User: The target is the Mth938-like domain-containing protein from Alphaproteobacteria.

Target sequence: MIQMNINLSPVTVKEYQFIQTYGDETFRISDIRYEGSVIVFPKKTIQWGVVSPESITIDSLKPIIFGSEKIRILLIGCGQEYKNLEQGIDSELRNHGIFCEWMNTGAACRTFNVLMAEARDAAAALIAI

Starting binder: VSEAEEIYELIGPSPGTPSERLRRTLEYVVAQVEAAGVMTPDDRDFIRALESLIRFAEEEEAQ

This is the structural model for those sequences.
Amino acid sequence: MIQMNINLSPVTVKEYQFIQTYGDETFRISDIRYEGSVIVFPKKTIQWGVVSPESITIDSLKPIIFGSEKIRILLIGCGQEYKNLEQGIDSELRNHGIFCEWMNTGAACRTFNVLMAEARDAAAALIAI
Amino acid sequence: VSEAEEIYELIGPSPGTPSERLRRTLEYVVAQVEAAGVMTPDDRDFIRALESLIRFAEEEEAQ
């Protein structure tokens, strides 16, 4: 049986998650609904205790830095609108080999899906909108 | 058909380096924005993110 053919039904046979919807303070990710802010990994989603971009710290990003999944790219969804945030976070993430980009939450969801289609080691930390 | 599925069909099985595939994605997104005649803040941030990822991928490929 051919199970490893990535062209067969890539969205349905991929192990990686895709963000299906966002809004009304919720996300639907691979058919599971999450309320509030989340960190989305290729194969799991966890709740994130951050509700505003001003509360984002290195400590709040520990699941990405020290988690069991190796993450090379971090997308930060800042909520409804992009905001200019602490620049020291980017440098610390780079010290751990993590490239980081900040954007509004909608753009982060769309970008995460592109990276999952590329099978990249990426995570998205998303403030709910 | 979701945006993720459309993008996957564009870049998924396609040959090329990661940066080349991301450039095709960027071209697709820009074309969709141009066809719509309006660029939303989400579109702007998404395009900027893709441009940044292309540069990151090019840096990786140069090593």

Advisor: All structures and binding effects here are computed, not measured, and may be mistaken.

User: Binder I7 in helix 1 touches target V114, R21 in helix 2 pairs with target E118, and F56 in helix 3 rests on target I73 and F99. Is I7V, R21L, F56I an upgrade for binding?

Advisor: No, it's a predicted downgrade. V7 keeps its contact, but L21 cannot form the salt bridge, I56 loses target I73, and binder E60 loses target R120. Any of these could contribute.

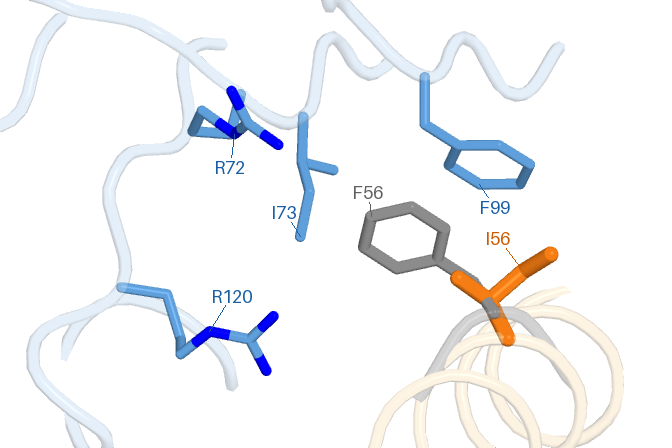
F56I near target I73 and F99, with old side chains gray, new ones orange and target residues blue. Here and below, any dashes link polar atoms that lie close in one sampled model; the discussion ignores those that don't recur across predictions.

User: Binder T25 touches target V114, and D42 in helix 3 hydrogen-bonds to target Y22 and N104. Can I order T25V, D42T, F56L without worrying about losing binding?

Advisor: Yes, predicted binding improves, making this the incumbent. V25 only grazes V114, T42 keeps the N104 bond and adds target A107, and L56 holds both I73 and F99. Better nonpolar fit may help, though no replacement is isolated.

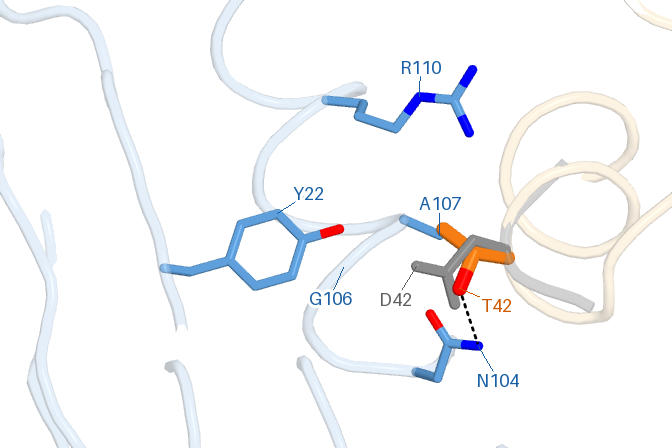
D42T near target Y22, N104 and A107.

User: Binder Y8 lies against target F18 and A117, while E34 and E51 have no lasting contacts. Does Y8R, E34K, E51K damage the interface?

Advisor: No, binding is predicted to hold, and the incumbent stays. R8 touches the same pair, perhaps through its long hydrocarbon stem, and neither lysine engages the target.

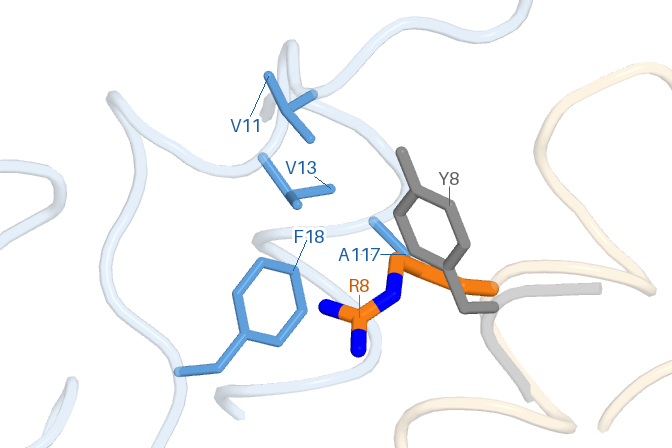
Y8R near target F18 and A117.

User: Binder A4 grazes target N113, S52 hydrogen-bonds to target E101, and L56 covers target I73 and F99. Does A4Q, S52M, L56M beat the incumbent?

Advisor: No, it's a predicted sideways move. Q4 reaches target F18, M52 trades the hydrogen bond for contact with F99, and M56 keeps both partners, but binder L53 loses I73. Gains and losses may cancel.

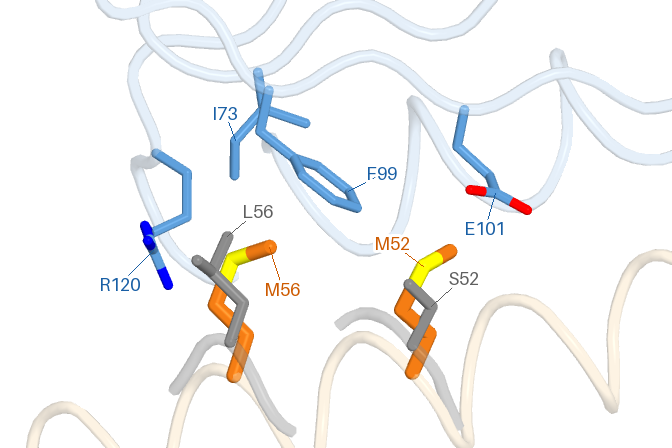
L56M and S52M near target I73, F99 and E101.

User: Binder T42 bonds to target N104 and touches G106 and A107. Can I safely order T42D together with Y8R and E51K?

Advisor: Yes, predicted binding holds steady, leaving the incumbent in place. D42 regains target Y22 but loses A107, and R8 only brushes its partners. Either small polar residue seems acceptable at 42.

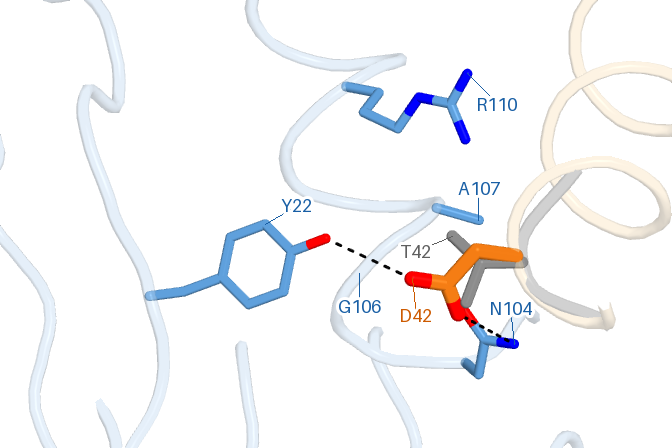
T42D near target Y22, N104 and A107.

User: In helix 3, P41 grazes target N104, F46 sits against target A107, R110, T111 and V114, and R48 skims target Y82 and W102. Does P41L, F46Q, R48D harm the interface?

Advisor: Yes, predicted binding suffers. L41 reaches target E81, but D48 touches nothing and Q46 retains only R110. Polar glutamine probably cannot replace the ring's broad packing against that target helix.

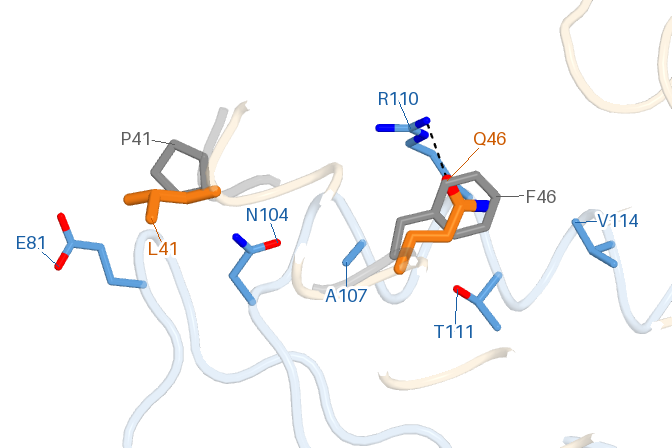
F46Q and P41L near target E81, R110, T111 and V114.

User: Binder V1 and G12 have no lasting contacts, and P41 just brushes target N104. Is V1R, G12A, P41K an upgrade?

Advisor: Yes, it's a predicted upgrade and the new incumbent. K41 forms a salt bridge with target E81, A12 grazes target A117, binder I11 gains target V114, and R1 stays free. The charge pair is a plausible cause, though alanine may also steady helix 1.

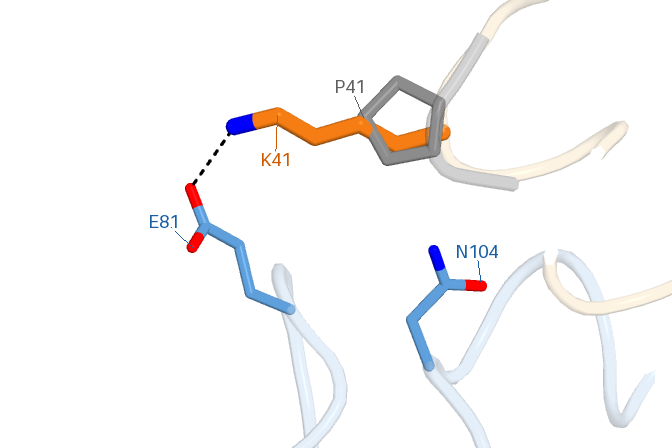
P41K near target E81 and N104.

User: Binder I11 touches target V114, A117 and E118, L53 touches target I73 and L115, and L56 touches I73 and F99. Can I order I11L, L53I, L56R without losing binding?

Advisor: No, binding is expected to drop. L11 loses V114, and both I53 and R56 lose I73. R56 also sits near target R72, so repulsion may compound the poorer packing.

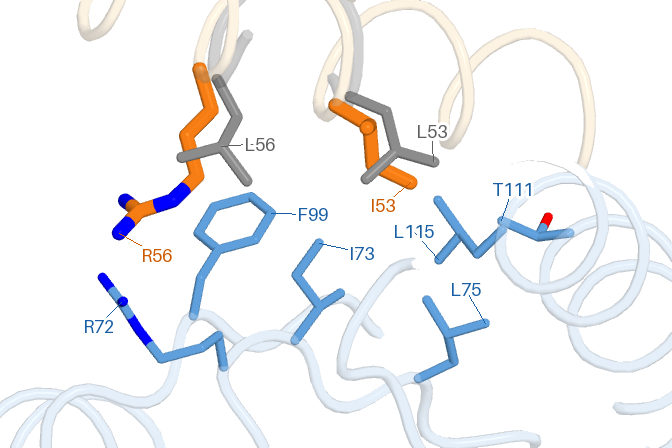
L53I and L56R near target R72, I73, F99 and L115.

User: Binder S2 bonds to the backbone of target N5, K41 pairs with target E81, and E60 with target R120. Does S2I, K41R, E60D damage the interface?

Advisor: Yes, modelled binding suffers, and the binder shifts. I2 meets target Y22 and R41 keeps E81, but D60 loses its salt bridge, perhaps because aspartate is too short. Binder E3 also parts from target R110.

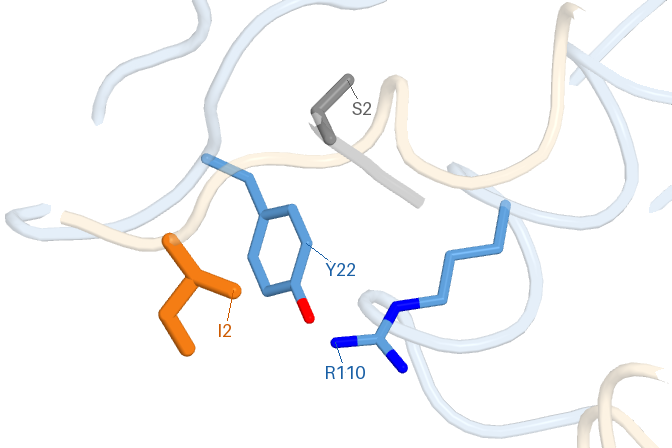
S2I near target Y22 and R110, with the old binder laid onto the new pose.

User: In the incumbent, Y8 touches target T12, F18 and A117, K41 pairs with target E81, and L50 rests on target V114. Is Y8H, K41Y, L50R an improvement?

Advisor: No, it's a large predicted downgrade, with no reliable docked arrangement. Tyrosine gives up the salt bridge, and arginine at 50 may force charge into a nonpolar contact.

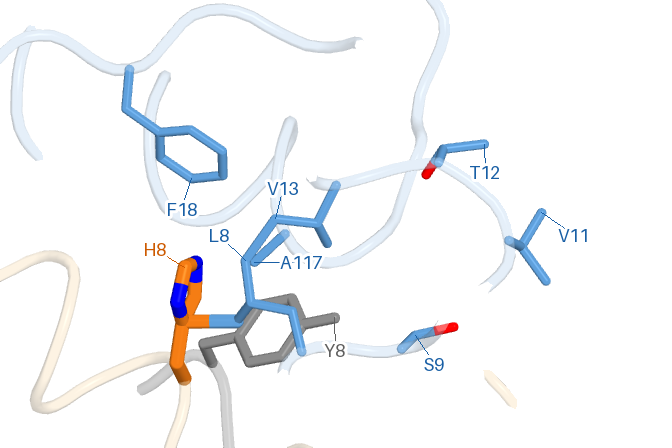
Y8H near target T12, F18 and A117.

User: Binder I7 skims target V114, while L53 and L56 share target I73. Can I order I7L, L53K, L56I without worry?

Advisor: No, predicted binding falls sharply, and the binder's placement becomes uncertain. Burying lysine beside target I73 and L115 is a likely cost, although I56 also appeared in an earlier weaker mutant.

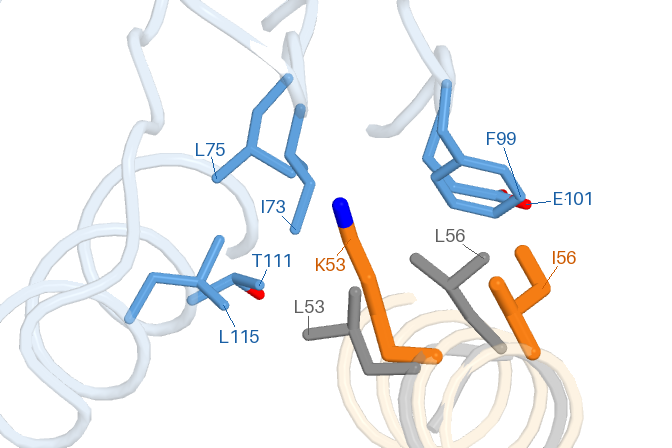
L53K and L56I near target I73, F99 and L115, laid onto the incumbent's pose.

User: Binder E3 pairs with target R110, F46 lies along the same target helix, and L53 touches target I73 and L115. Does E3K, F46M, L53K hurt the interface?

Advisor: Yes, predicted binding suffers badly, with no trustworthy pose. K3 could repel R110, M46 lacks the ring, and K53 again puts charge where nonpolar packing was.

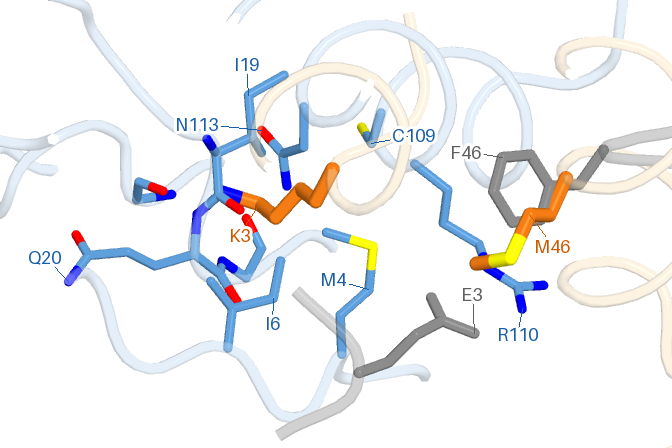
F46M and E3K near target R110 and N113, laid onto the incumbent's pose.

User: Binder E5 touches target N7, while T42 and S52 hydrogen-bond to target N104 and E101 respectively. Is E5Y, T42L, S52F an upgrade?

Advisor: No, it's a predicted downgrade. Y5 meets target V11, L42 adds target R110 and F52 rests on E101, but both hydrogen bonds vanish. Since the S52M mutant tolerates losing the E101 bond, the N104 bond or the added bulk may matter more.

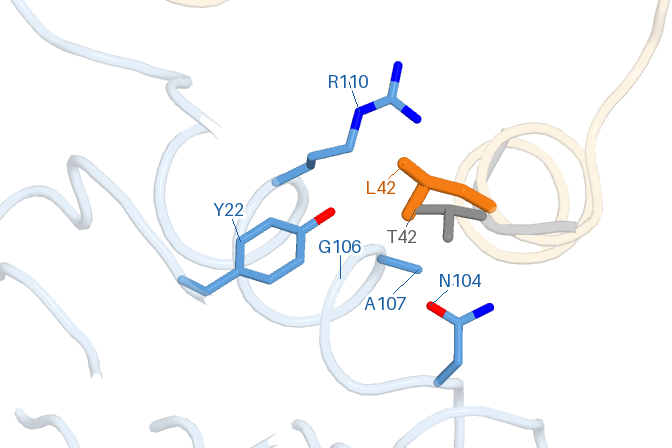
T42L near target N104, A107 and R110.

User: Binder I7 skims target V114, F46 spans target A107 to V114, and L56 covers target I73 and F99. Is I7M, F46N, L56E safe to order?

Advisor: No, binding is expected to drop steeply, and no dependable pose emerges. Polar replacements at 46 and 56 probably undermine two hydrophobic patches at once.

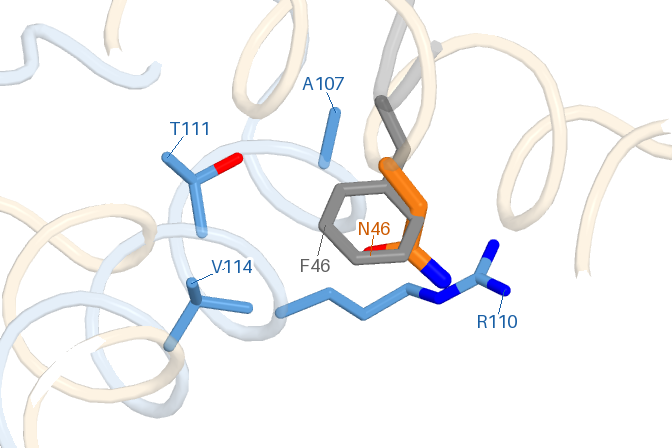
F46N near target A107, R110, T111 and V114, laid onto the incumbent's pose.

User: Binder P18 in helix 2 grazes target E118, F46 covers the target helix around T111, and E60 pairs with target R120. Does P18R, F46T, E60K damage the interface?

Advisor: Yes, predicted binding suffers. R18 gains salt bridges to target E118 and D121, but T46 keeps only target R110 and K60 loses its partner. The losses apparently outweigh the new charge pairs.

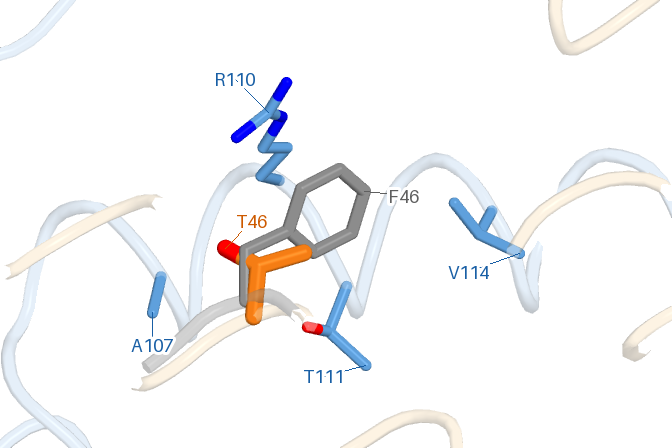
F46T near target A107, R110, T111 and V114.

User: Binder A12 brushes target A117, R21 pairs with target E118, and L53 touches target I73 and L115. Does A12K, R21E, L53M improve on the incumbent?

Advisor: No, it's a large predicted downgrade, without a convincing bound pose. E21 would turn attraction to E118 into repulsion, though the other replacements may share the blame.

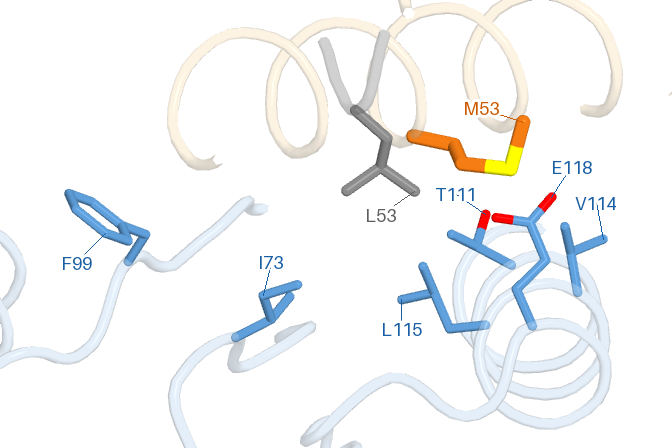
L53M near target I73, F99 and L115.

User: Binder P13 in helix 1, R24 in helix 2 and M39 in a loop have no lasting target contacts. Can I order P13A, R24K, M39E without losing binding?

Advisor: Yes, predicted binding improves, and this becomes the incumbent. None of the new residues engages the target, and binder I11 loses target V114, so the contacts don't explain the gain.

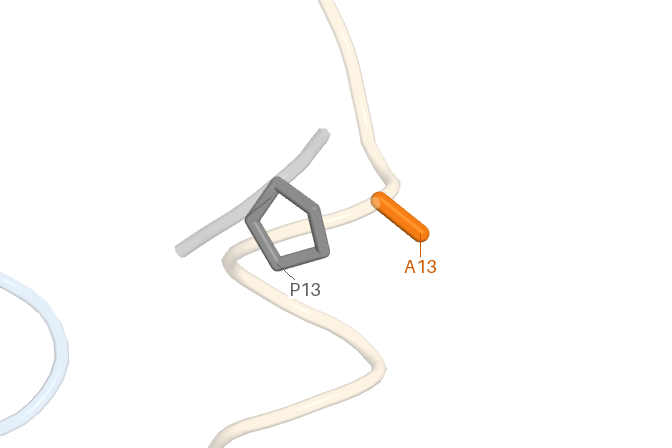
P13A, with no target residue close enough to be drawn.

User: Binder E3 pairs with target R110, D45 hydrogen-bonds to target N104's side chain and backbone, and F46 spans target A107 to V114. Does E3Y, D45V, F46G harm the interface?

Advisor: Yes, predicted binding suffers greatly. Y3 touches R110 without a salt bridge, V45 contacts target M103 and A107 without hydrogen bonds, and G46 merely grazes A107. Losing polar pairing and packing together probably explains it.

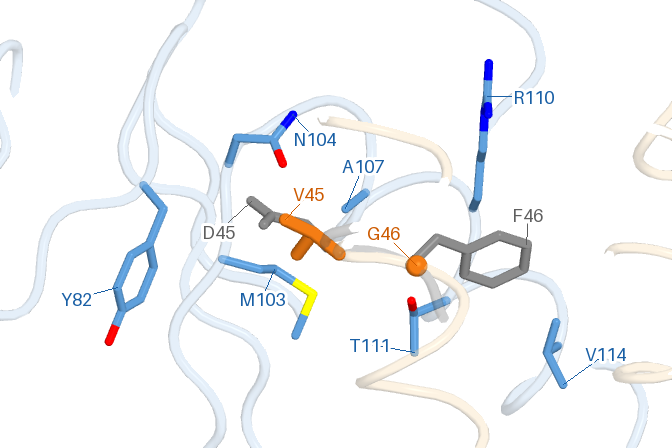
D45V and F46G near target M103, N104, A107 and V114.

User: Which design comes out best, and what does this target want?

Advisor: The P13A, R24K, M39E mutant, which also carries T25V, D42T, F56L, V1R, G12A and P41K. It is predicted to bind far better than the start.

Final binder: RSEAEEIYELIAASPGTPSERLRKVLEYVVAQVEAAGVETKTDRDFIRALESLIRLAEEEEAQ

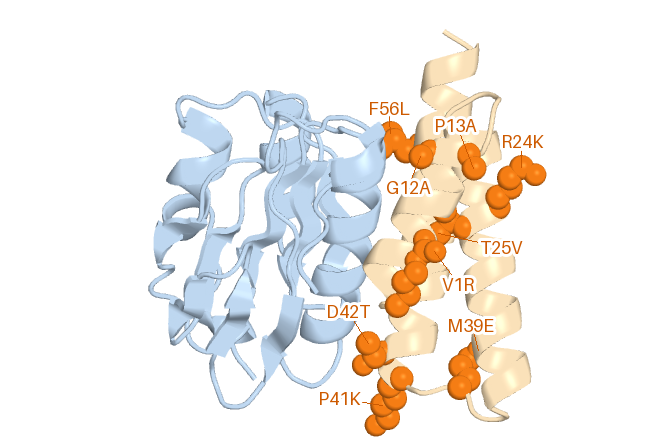
The final complex, with the target pale blue, the binder pale orange and changed side chains as orange spheres.

The predictions favor a hydrophobic face on binder helix 3: F46 against target A107, R110, T111 and V114, L50 on V114, L53 on I73 and L115, and leucine or perhaps methionine at 56 on I73 and F99. Binder I7, Y8 and I11 extend the packing from helix 1, with arginine tolerated at 8.

Around this, they favor binder D45 and a small polar residue at 42 bonding to target N104, and S52 bonding to target E101. Charges should be complementary: binder E3 and D43 with target R110, R21 with E118, K41 with E81, and E60 with R120.

They disfavor replacing F46 or L53, putting charge at 50, 53 or 56, and breaking those salt bridges. Because replacements come in groups, each single-position preference remains an inference.